Q: One isoleucine on a loop of the target meets side chains from two of the binder's helices. What are these proteins?

A: The target is a DUF3024 domain-containing protein from Desulfosarcina, possibly just one domain of it, and the binder is a 91-residue helical minibinder. Every structure and outcome here is computed, not measured.

Q: The target's sequence is: MSFSEFELKRIDKLVGTFCRNRVPERARDQLRYSFRVEGQNVIVSEERNRRGKQEGWVVLDIARFRYVKSTRRWKLYWMRISGKWQLYEPCNEDKNLETLIEAIGKDTYGCFFG

The starting binder is: MKIDIKRIIEELDRLYIHAIIMGAGELAEKYERAMKIAREEDLEELAKKLSELIEELEEMRKKGYDVSIHSLMEILEEIEEELEERRRRRR

Computed backbone of the complex, before any changes:
Amino acid sequence: MSFSEFELKRIDKLVGTFCRNRVPERARDQLRYSFRVEGQNVIVSEERNRRGKQEGWVVLDIARFRYVKSTRRWKLYWMRISGKWQLYEPCNEDKNLETLIEAIGKDTYGCFFG
Amino acid sequence: MKIDIKRIIEELDRLYIHAIIMGAGELAEKYERAMKIAREEDLEELAKKLSELIEELEEMRKKGYDVSIHSLMEILEEIEEELEERRRRRR
């Protein structure tokens, strides 16, 4: 089960823009954000370059947007240190993906960015 | 229940890189030292160092600095649960 081309284009616009805007230009050789789509999940990852070289990017999944077709709502999860996804209680679901992206950007409790 | 030291080291490395990018060299050094202790699997010393660092960061936050504390708190909780479990097993 997957998103339509129109849905993928909208996800890329919203989530992709967030990823691109998160990191100041001066730091992009050491830190970047990306996303991927797996079924009905959109997963945001933080990528780090340990040695300042292009060869050693380390990837950590930090946020997961899960679309539930039956309710037409998105759920938001964060990555625990244990390696488990946990529902983000402060703003766990919404009809609009934009609302959840805004919640990640605020990161009121440090769950996504430390 | 087994603590995942590799994930702890990866999270400390993430904090290290964030500190480097922000120009916080002293903080980055503290994360680097914590990673060394974690690689040696000295959980009691790690808990001690993380507790000290959290206190320092809380003072910085009171002064208005935007500092990252959540990950350290989560790591410390995992370490303390493991240490408590080990203590129970020795009795």
């Amino acid at each position: 089960m997957s998103f339509s081309e129109f849905e993928l284009k909208r996800i890329d616009k919203l989530v992709g823009t967030f990823c691109r805007n998160r990191v100041p230009e001066r730091a992009r050789d050491q830190l970047r954000y990306s996303f991927r789509v797996e079924g009905q999940n959109v997963i945001v990852s933080e990528e780090r370059n340990r040695r300042g070289k292009q060869e050693g990017w380390v990837v950590l999944d930090i946020a997961r947007f899960r679309y539930v077709k039956s309710t037409r709502r998105w759920k938001l999860y964060w990555m625990r240190i244990s390696g488990k996804w946990q529902l983000y209680e402060p703003c766990n679901e919404d009809k609009n993906l934009e609302t959840l992206i805004e919640a990640i950007g605020k990161d009121t409790y440090g769950c996504f960015f430390g | 229940m087994k603590i995942d030291i590799k994930r702890i080291i990866e999270e400390l490395d993430r904090l290290y890189i964030h500190a480097i990018i922000m120009g916080a060299g002293e903080l980055a050094e503290k994360y680097e030292r914590a990673m060394k202790i974690a690689r040696e699997e000295d959980l009691e010393e790690l808990a001690k160092k993380l507790s000290e660092l959290i206190e320092e960061l809380e003072e910085m936050r009171k002064k208005g600095y935007d500092v990252s504390i959540h990950s350290l708190m989560e790591i410390l909780e995992e370490i303390e649960e493991e240490l408590e479990e080990r203590r129970r097993r020795r009795r």

How do they meet?

A: The binder's first and fourth helices share that isoleucine, the target's Ile81. The first also runs past the target's Glu46, Arg48 and Leu31, while the fourth meets its Trp78 and terminal Gly114. Each step makes substitutions in the template, the best binder so far, and is compared with it.

Q: What happens with D13A+E74L?

A: Asp13, in the first helix, forms salt bridges with the target's Arg48 and Arg50. Glu74, in the fourth, pairs with target Arg80 and both touches Ile81 and hydrogen-bonds to its backbone. The step is predicted to be strongly deleterious, with no reliable binding pose. Removing two acids that face arginines is a plausible cause, though their shares cannot be separated.

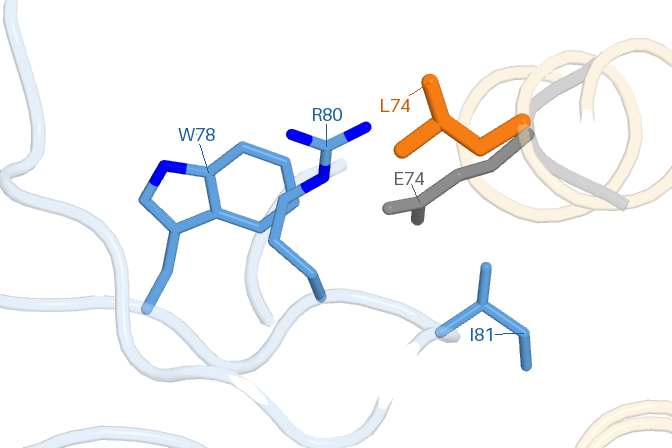
E74L overlaid on the template's pose near target Trp78, Arg80 and Ile81, with the old side chain gray, the new one orange and target residues blue. These views use one predicted model apiece and draw its polar contacts as dashes; the description keeps to bonds found in a majority of the models.

Q: And L15F+H70Y?

A: Leu15 only grazes the target's Gly114. His70 rests against target Trp78, Gly110 and Cys111 and hydrogen-bonds to the backbones of Tyr109 and Gly114. This variant is far inferior by the score. Phe15 reaches Gly114, but Tyr70 keeps only the Trp78 and Cys111 contacts. The larger ring may fit poorly, although Phe15 could also be responsible.

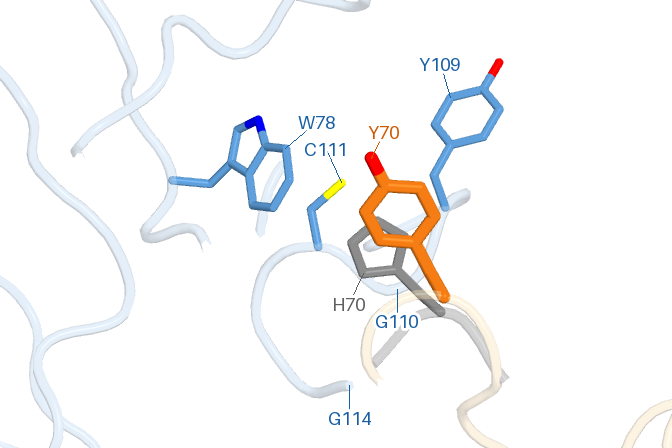
H70Y beside target Trp78, Tyr109, Gly110, Cys111 and Gly114.

Q: How does H18W+H70F fare?

A: Besides His70, this replaces His18, which touches the target's Leu31 and hydrogen-bonds to its Glu46. The predicted effect is severely deleterious, and the binder has no dependable placement. Both replacements are bulkier, and phenylalanine has no polar side-chain atoms, so either site may need histidine's compact, polar ring.

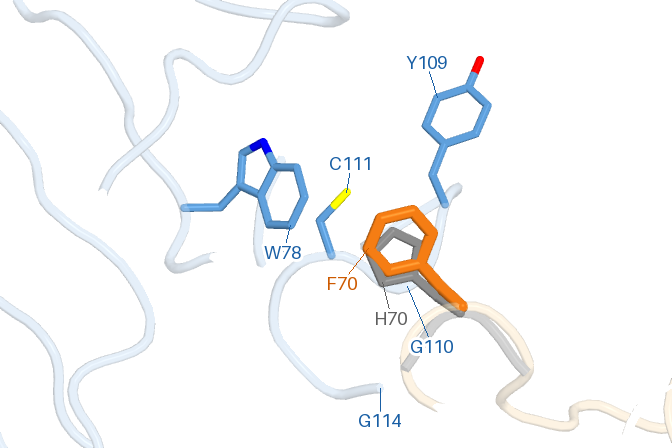
H70F beside target Trp78, Tyr109, Gly110, Cys111 and Gly114.

Q: What about R7W?

A: Arg7, early in the first helix, hydrogen-bonds to the target's Ile81 backbone and lies along Ser82 and Gly83. By the score, tryptophan is far inferior, and no convincing complex emerges. A rigid indole probably cannot reach the backbone as a long, flexible arginine does.

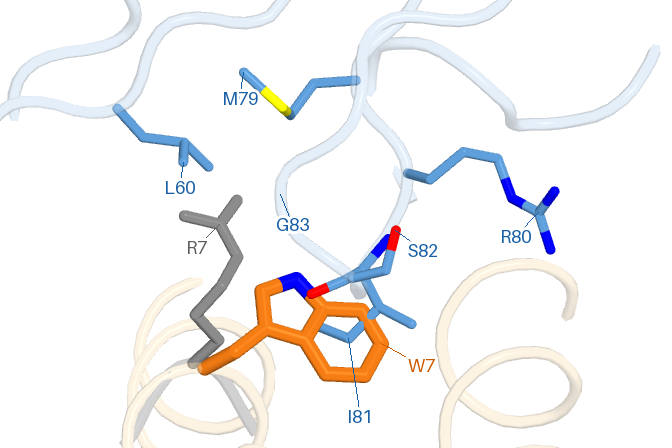
R7W overlaid on the template's pose near target Arg80, Ile81, Ser82 and Gly83.

Q: What does I8V+I21S do?

A: Ile8 just brushes the target's Ile81. Ile21 covers target Ala27 and Leu31, and its backbone bonds to Arg26. The pair is predicted to be highly deleterious, leaving the pose uncertain. Serine would uncover a hydrophobic patch, but the smaller Val8 might also loosen the binder's fold.

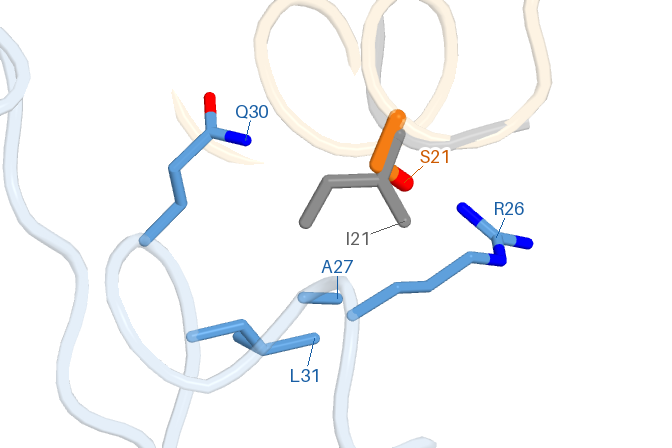
I21S overlaid on the template's pose near target Arg26, Ala27 and Leu31.

Q: And Y16S+S71T?

A: Tyr16 has no lasting target contact, while Ser71, in the fourth helix, shares a backbone hydrogen bond with the target's Gly114. The result is superior by the score and becomes the template. Ser16 hydrogen-bonds to target Arg50, Thr71 sits against Gly114, and the binder's Arg7 adds a bond to the target's Arg80 backbone. Binder residues 69 to 71 lose their backbone bonds to Gly114, so those appear dispensable. Neither substitution can be credited alone.

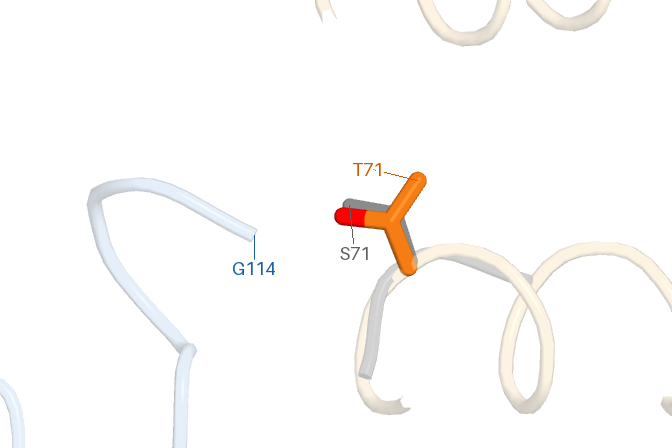
S71T beside target Gly114.

Q: What comes of E32Q+E74Q?

A: Glu32, in the second helix, pairs with the target's Arg50. Glu74 pairs with target Arg80 and contacts Trp78 and Ile81. The prediction is strongly deleterious, with no trustworthy pose. Glutamine preserves shape but not charge, so giving up both salt bridges together may be too costly.

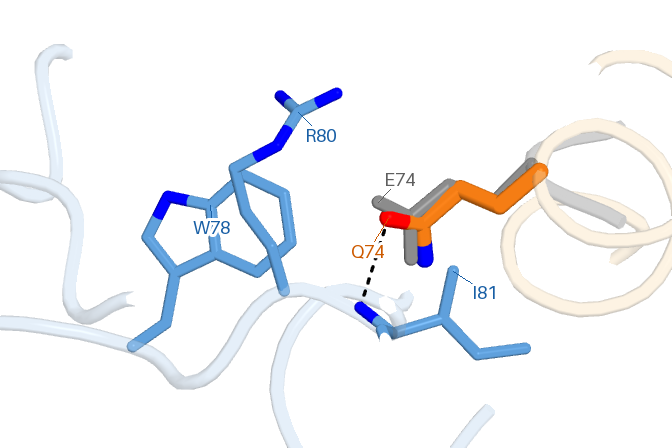
E74Q beside target Trp78, Arg80 and Ile81.

Q: How about M1S?

A: Met1, at the binder's tip, makes no steady contact with the target. The substitution is predicted to be neutral, and the template stays. Ser1 makes none either, as expected of a loose chain end.

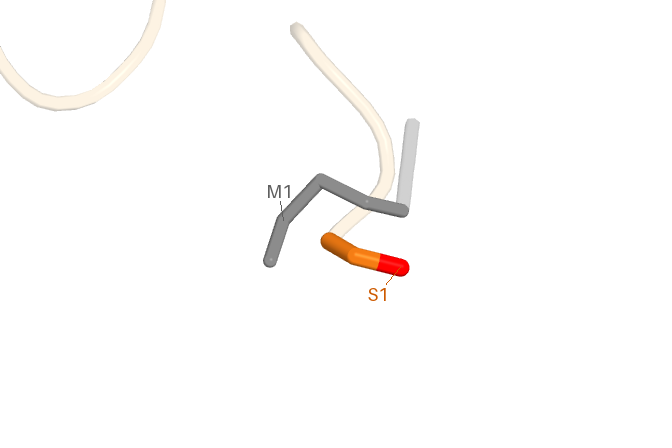
M1S, with no target residue near enough to draw.

Q: And I3F?

A: Ile3, in the same opening loop, also stays clear of the target. The variant scores as far inferior. Phe3 gains no contact, though the binder's Met1 now touches target Ser82 and its Thr71 leaves Gly114. These shifts hardly explain so large an effect; the ring may disturb the binder's own packing.

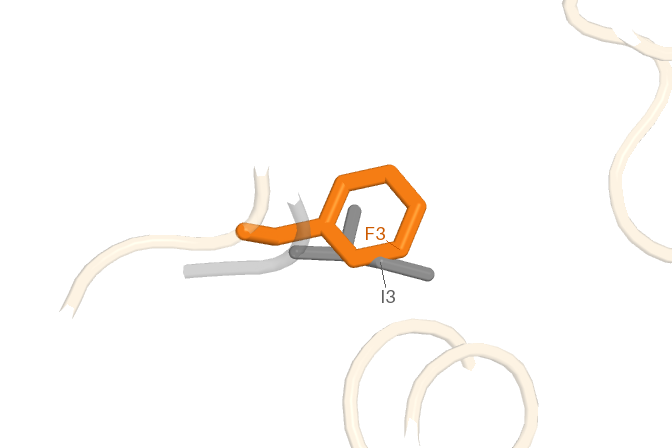
I3F, with no target residue near enough to draw.

Q: What does E74S do?

A: Glu74 spans the target's Trp78, Arg80 and Ile81. Serine is predicted to be severely deleterious, and the complex cannot be placed reliably. It is both uncharged and short, so it probably forfeits the packing and the backbone hydrogen bond along with the salt bridge.

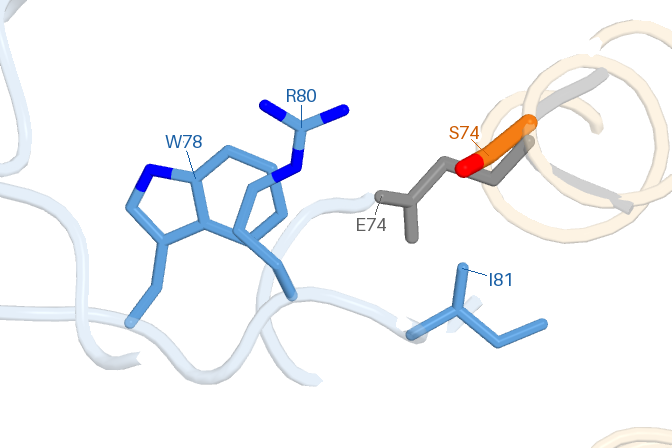
E74S overlaid on the template's pose near target Trp78, Arg80 and Ile81.

Q: How does H18Y+T71G compare?

A: His18 now touches the target's Leu31 and Phe113 and hydrogen-bonds to Glu46 and the Phe113 backbone. Thr71 lies against target Gly114. The variant is inferior by the score. Tyr18 retains the Glu46 bond but not the one to Phe113, and Gly71 scarcely reaches Gly114. Either loss could matter, as could glycine's tendency to weaken helices.

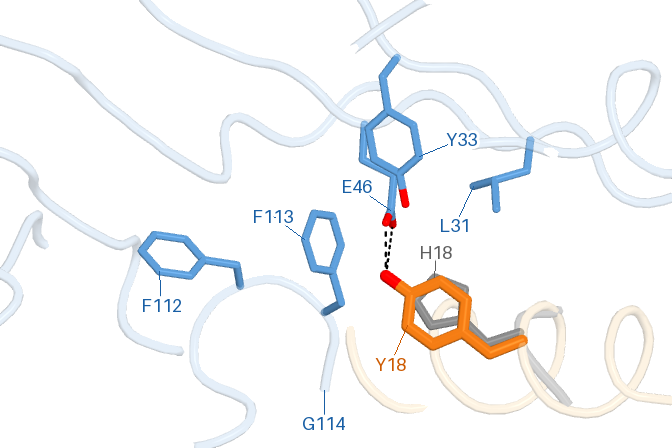
H18Y beside target Leu31, Tyr33, Glu46 and Phe113.

Q: What about I17L?

A: Ile17, in the first helix, leans on the target's Arg48 and Arg50. Leucine is predicted to be beneficial and is carried forward. It keeps both contacts and adds target Gln30 and Leu31. Branching one carbon farther from the backbone seems to let it cover more of this surface.

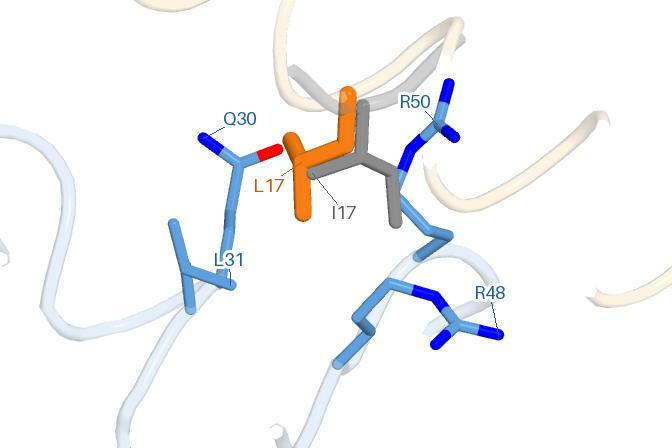
I17L beside target Gln30, Leu31, Arg48 and Arg50.

Q: And E74Q alone?

A: Glu74 still holds the target's Trp78, Arg80 and Ile81. This step is neutral in the prediction, so glutamate stays. Gln74 loses the Arg80 salt bridge but keeps the packing and the Ile81 backbone bond, while the binder's Glu32 gains a bridge to target Lys53. Reach and hydrogen bonding thus seem more important here than charge. That points to E32Q, or the combination, in the earlier pair, although the template has since changed.

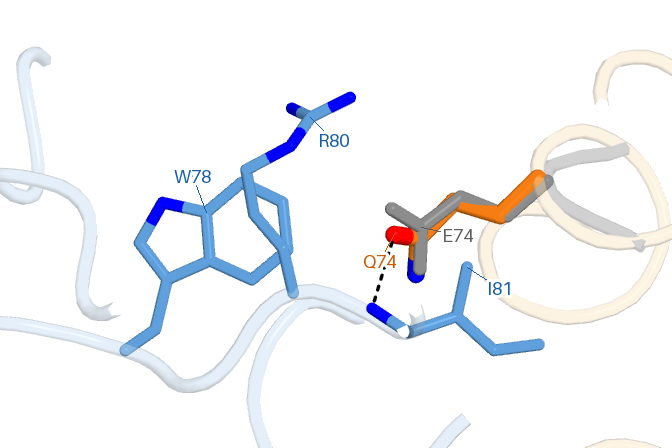
E74Q beside target Trp78, Arg80 and Ile81.

Q: What happens with E11D?

A: Glu11, in the first helix, rests on the target's Ile81. Aspartate is far inferior by the score. It hardly reaches Ile81; the binder's Glu74 also loses its bond to that residue's backbone, and Asp13 its bridge to target Arg48. With charge unchanged, the missing carbon probably matters for packing, or for helix stability.

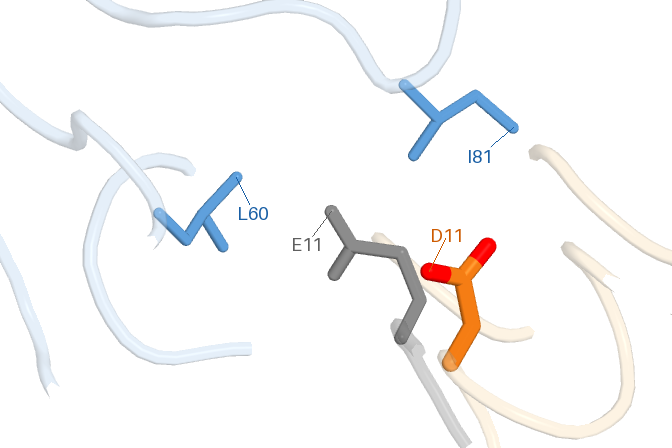
E11D beside target Leu60 and Ile81.

Q: And R14Y+I21E?

A: Arg14 lies across the target's Glu46, Arg48 and Leu60, pairing with Glu46 and bonding to the Phe112 backbone. Ile21 covers target Pro24, Ala27 and Leu31. A strongly deleterious effect is predicted, without a credible pose. Tyrosine cannot form the salt bridge, and glutamate puts charge on a nonpolar patch; either might suffice.

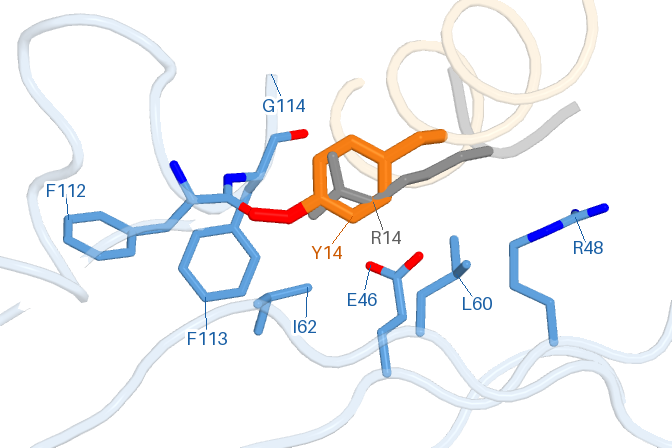
R14Y beside target Glu46, Arg48, Leu60 and Phe112.

Q: How does I21M fare?

A: This replaces the same isoleucine over the target's Pro24, Ala27 and Leu31. By the score, methionine is inferior. It keeps Ala27 and the backbone bond to target Arg26 but loses Pro24 and Leu31. Hydrophobicity alone seems insufficient, with a branched shape covering the patch better.

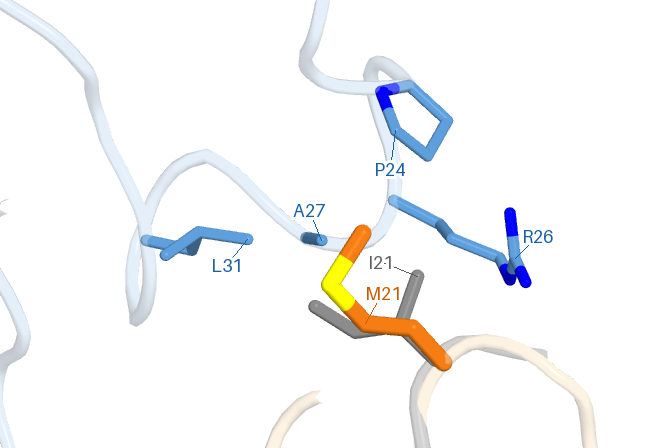
I21M beside target Pro24, Arg26, Ala27 and Leu31.

Q: What about E10T+H18R?

A: Glu10 makes a backbone hydrogen bond to the target's Arg48, and His18 bonds to target Glu46 and the Phe113 backbone. The pair is predicted to be neutral and is not kept. Arg18 forms a salt bridge with Glu46, keeps the Phe113 bond and adds one to target Tyr33, while Thr10 only skims Arg48 and Leu60. Gain and loss may cancel, or both may be minor.

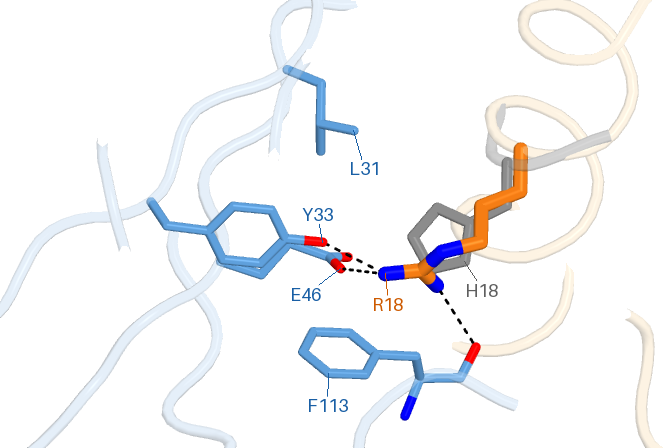
H18R beside target Leu31, Tyr33, Glu46 and Phe113.

Q: And M1S+E56V?

A: Neither Met1 nor Glu56, in the third helix, has a steady target contact. The variant is superior by the score and becomes the template. The new residues also stay off the target, so contacts offer no explanation. M1S was neutral on an earlier template, which hints at Val56 without isolating it.

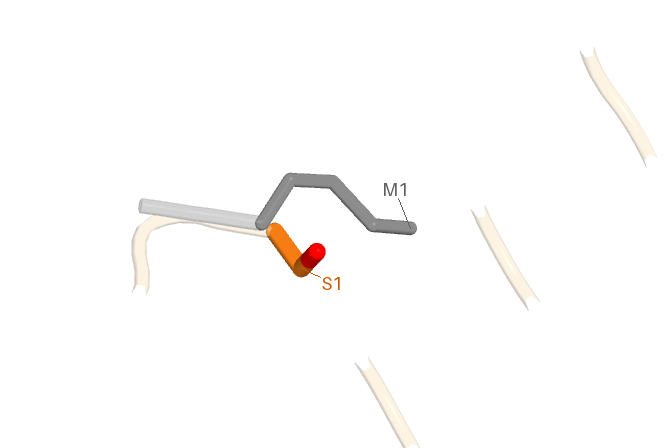
M1S, with no target residue near enough to draw.

Q: Which design is best overall?

A: This one, carrying M1S+Y16S+I17L+E56V+S71T. It is far superior to the start by the score, with a confidently predicted interface: SKIDIKRIIEELDRLSLHAIIMGAGELAEKYERAMKIAREEDLEELAKKLSELIEVLEEMRKKGYDVSIHTLMEILEEIEEELEERRRRRR

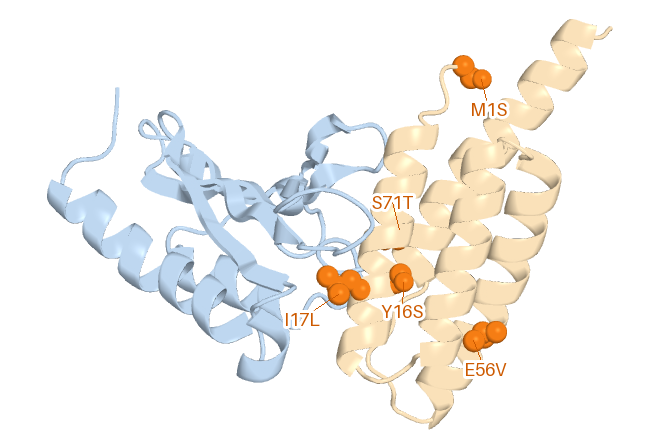
The whole final complex, with the target pale blue, the binder pale orange and side chains that differ from the start as orange spheres.

Q: What does this target want from a binder?

A: The predictions favor long side chains around the target's Ile81: Arg7 bonding to the backbone, Glu11 packing against it, and glutamate or glutamine at binder position 74. They favor branched hydrophobics, Leu17 and Ile21, over the target's Leu31.

The evidence elsewhere comes from paired substitutions and is less certain. It favors Asp13 and Glu32 facing the target's Arg50 and Lys53, Arg14 and histidine or arginine at binder position 18 facing its Glu46, and His70 and Thr71 by its C-terminal loop.

The predictions argue against shortening binder positions 11 or 74, replacing Ile21, or removing two arginine-facing acids at once. Large aromatics at binder positions 3, 7, 14, 18 and 70, alone or in pairs, are also best avoided.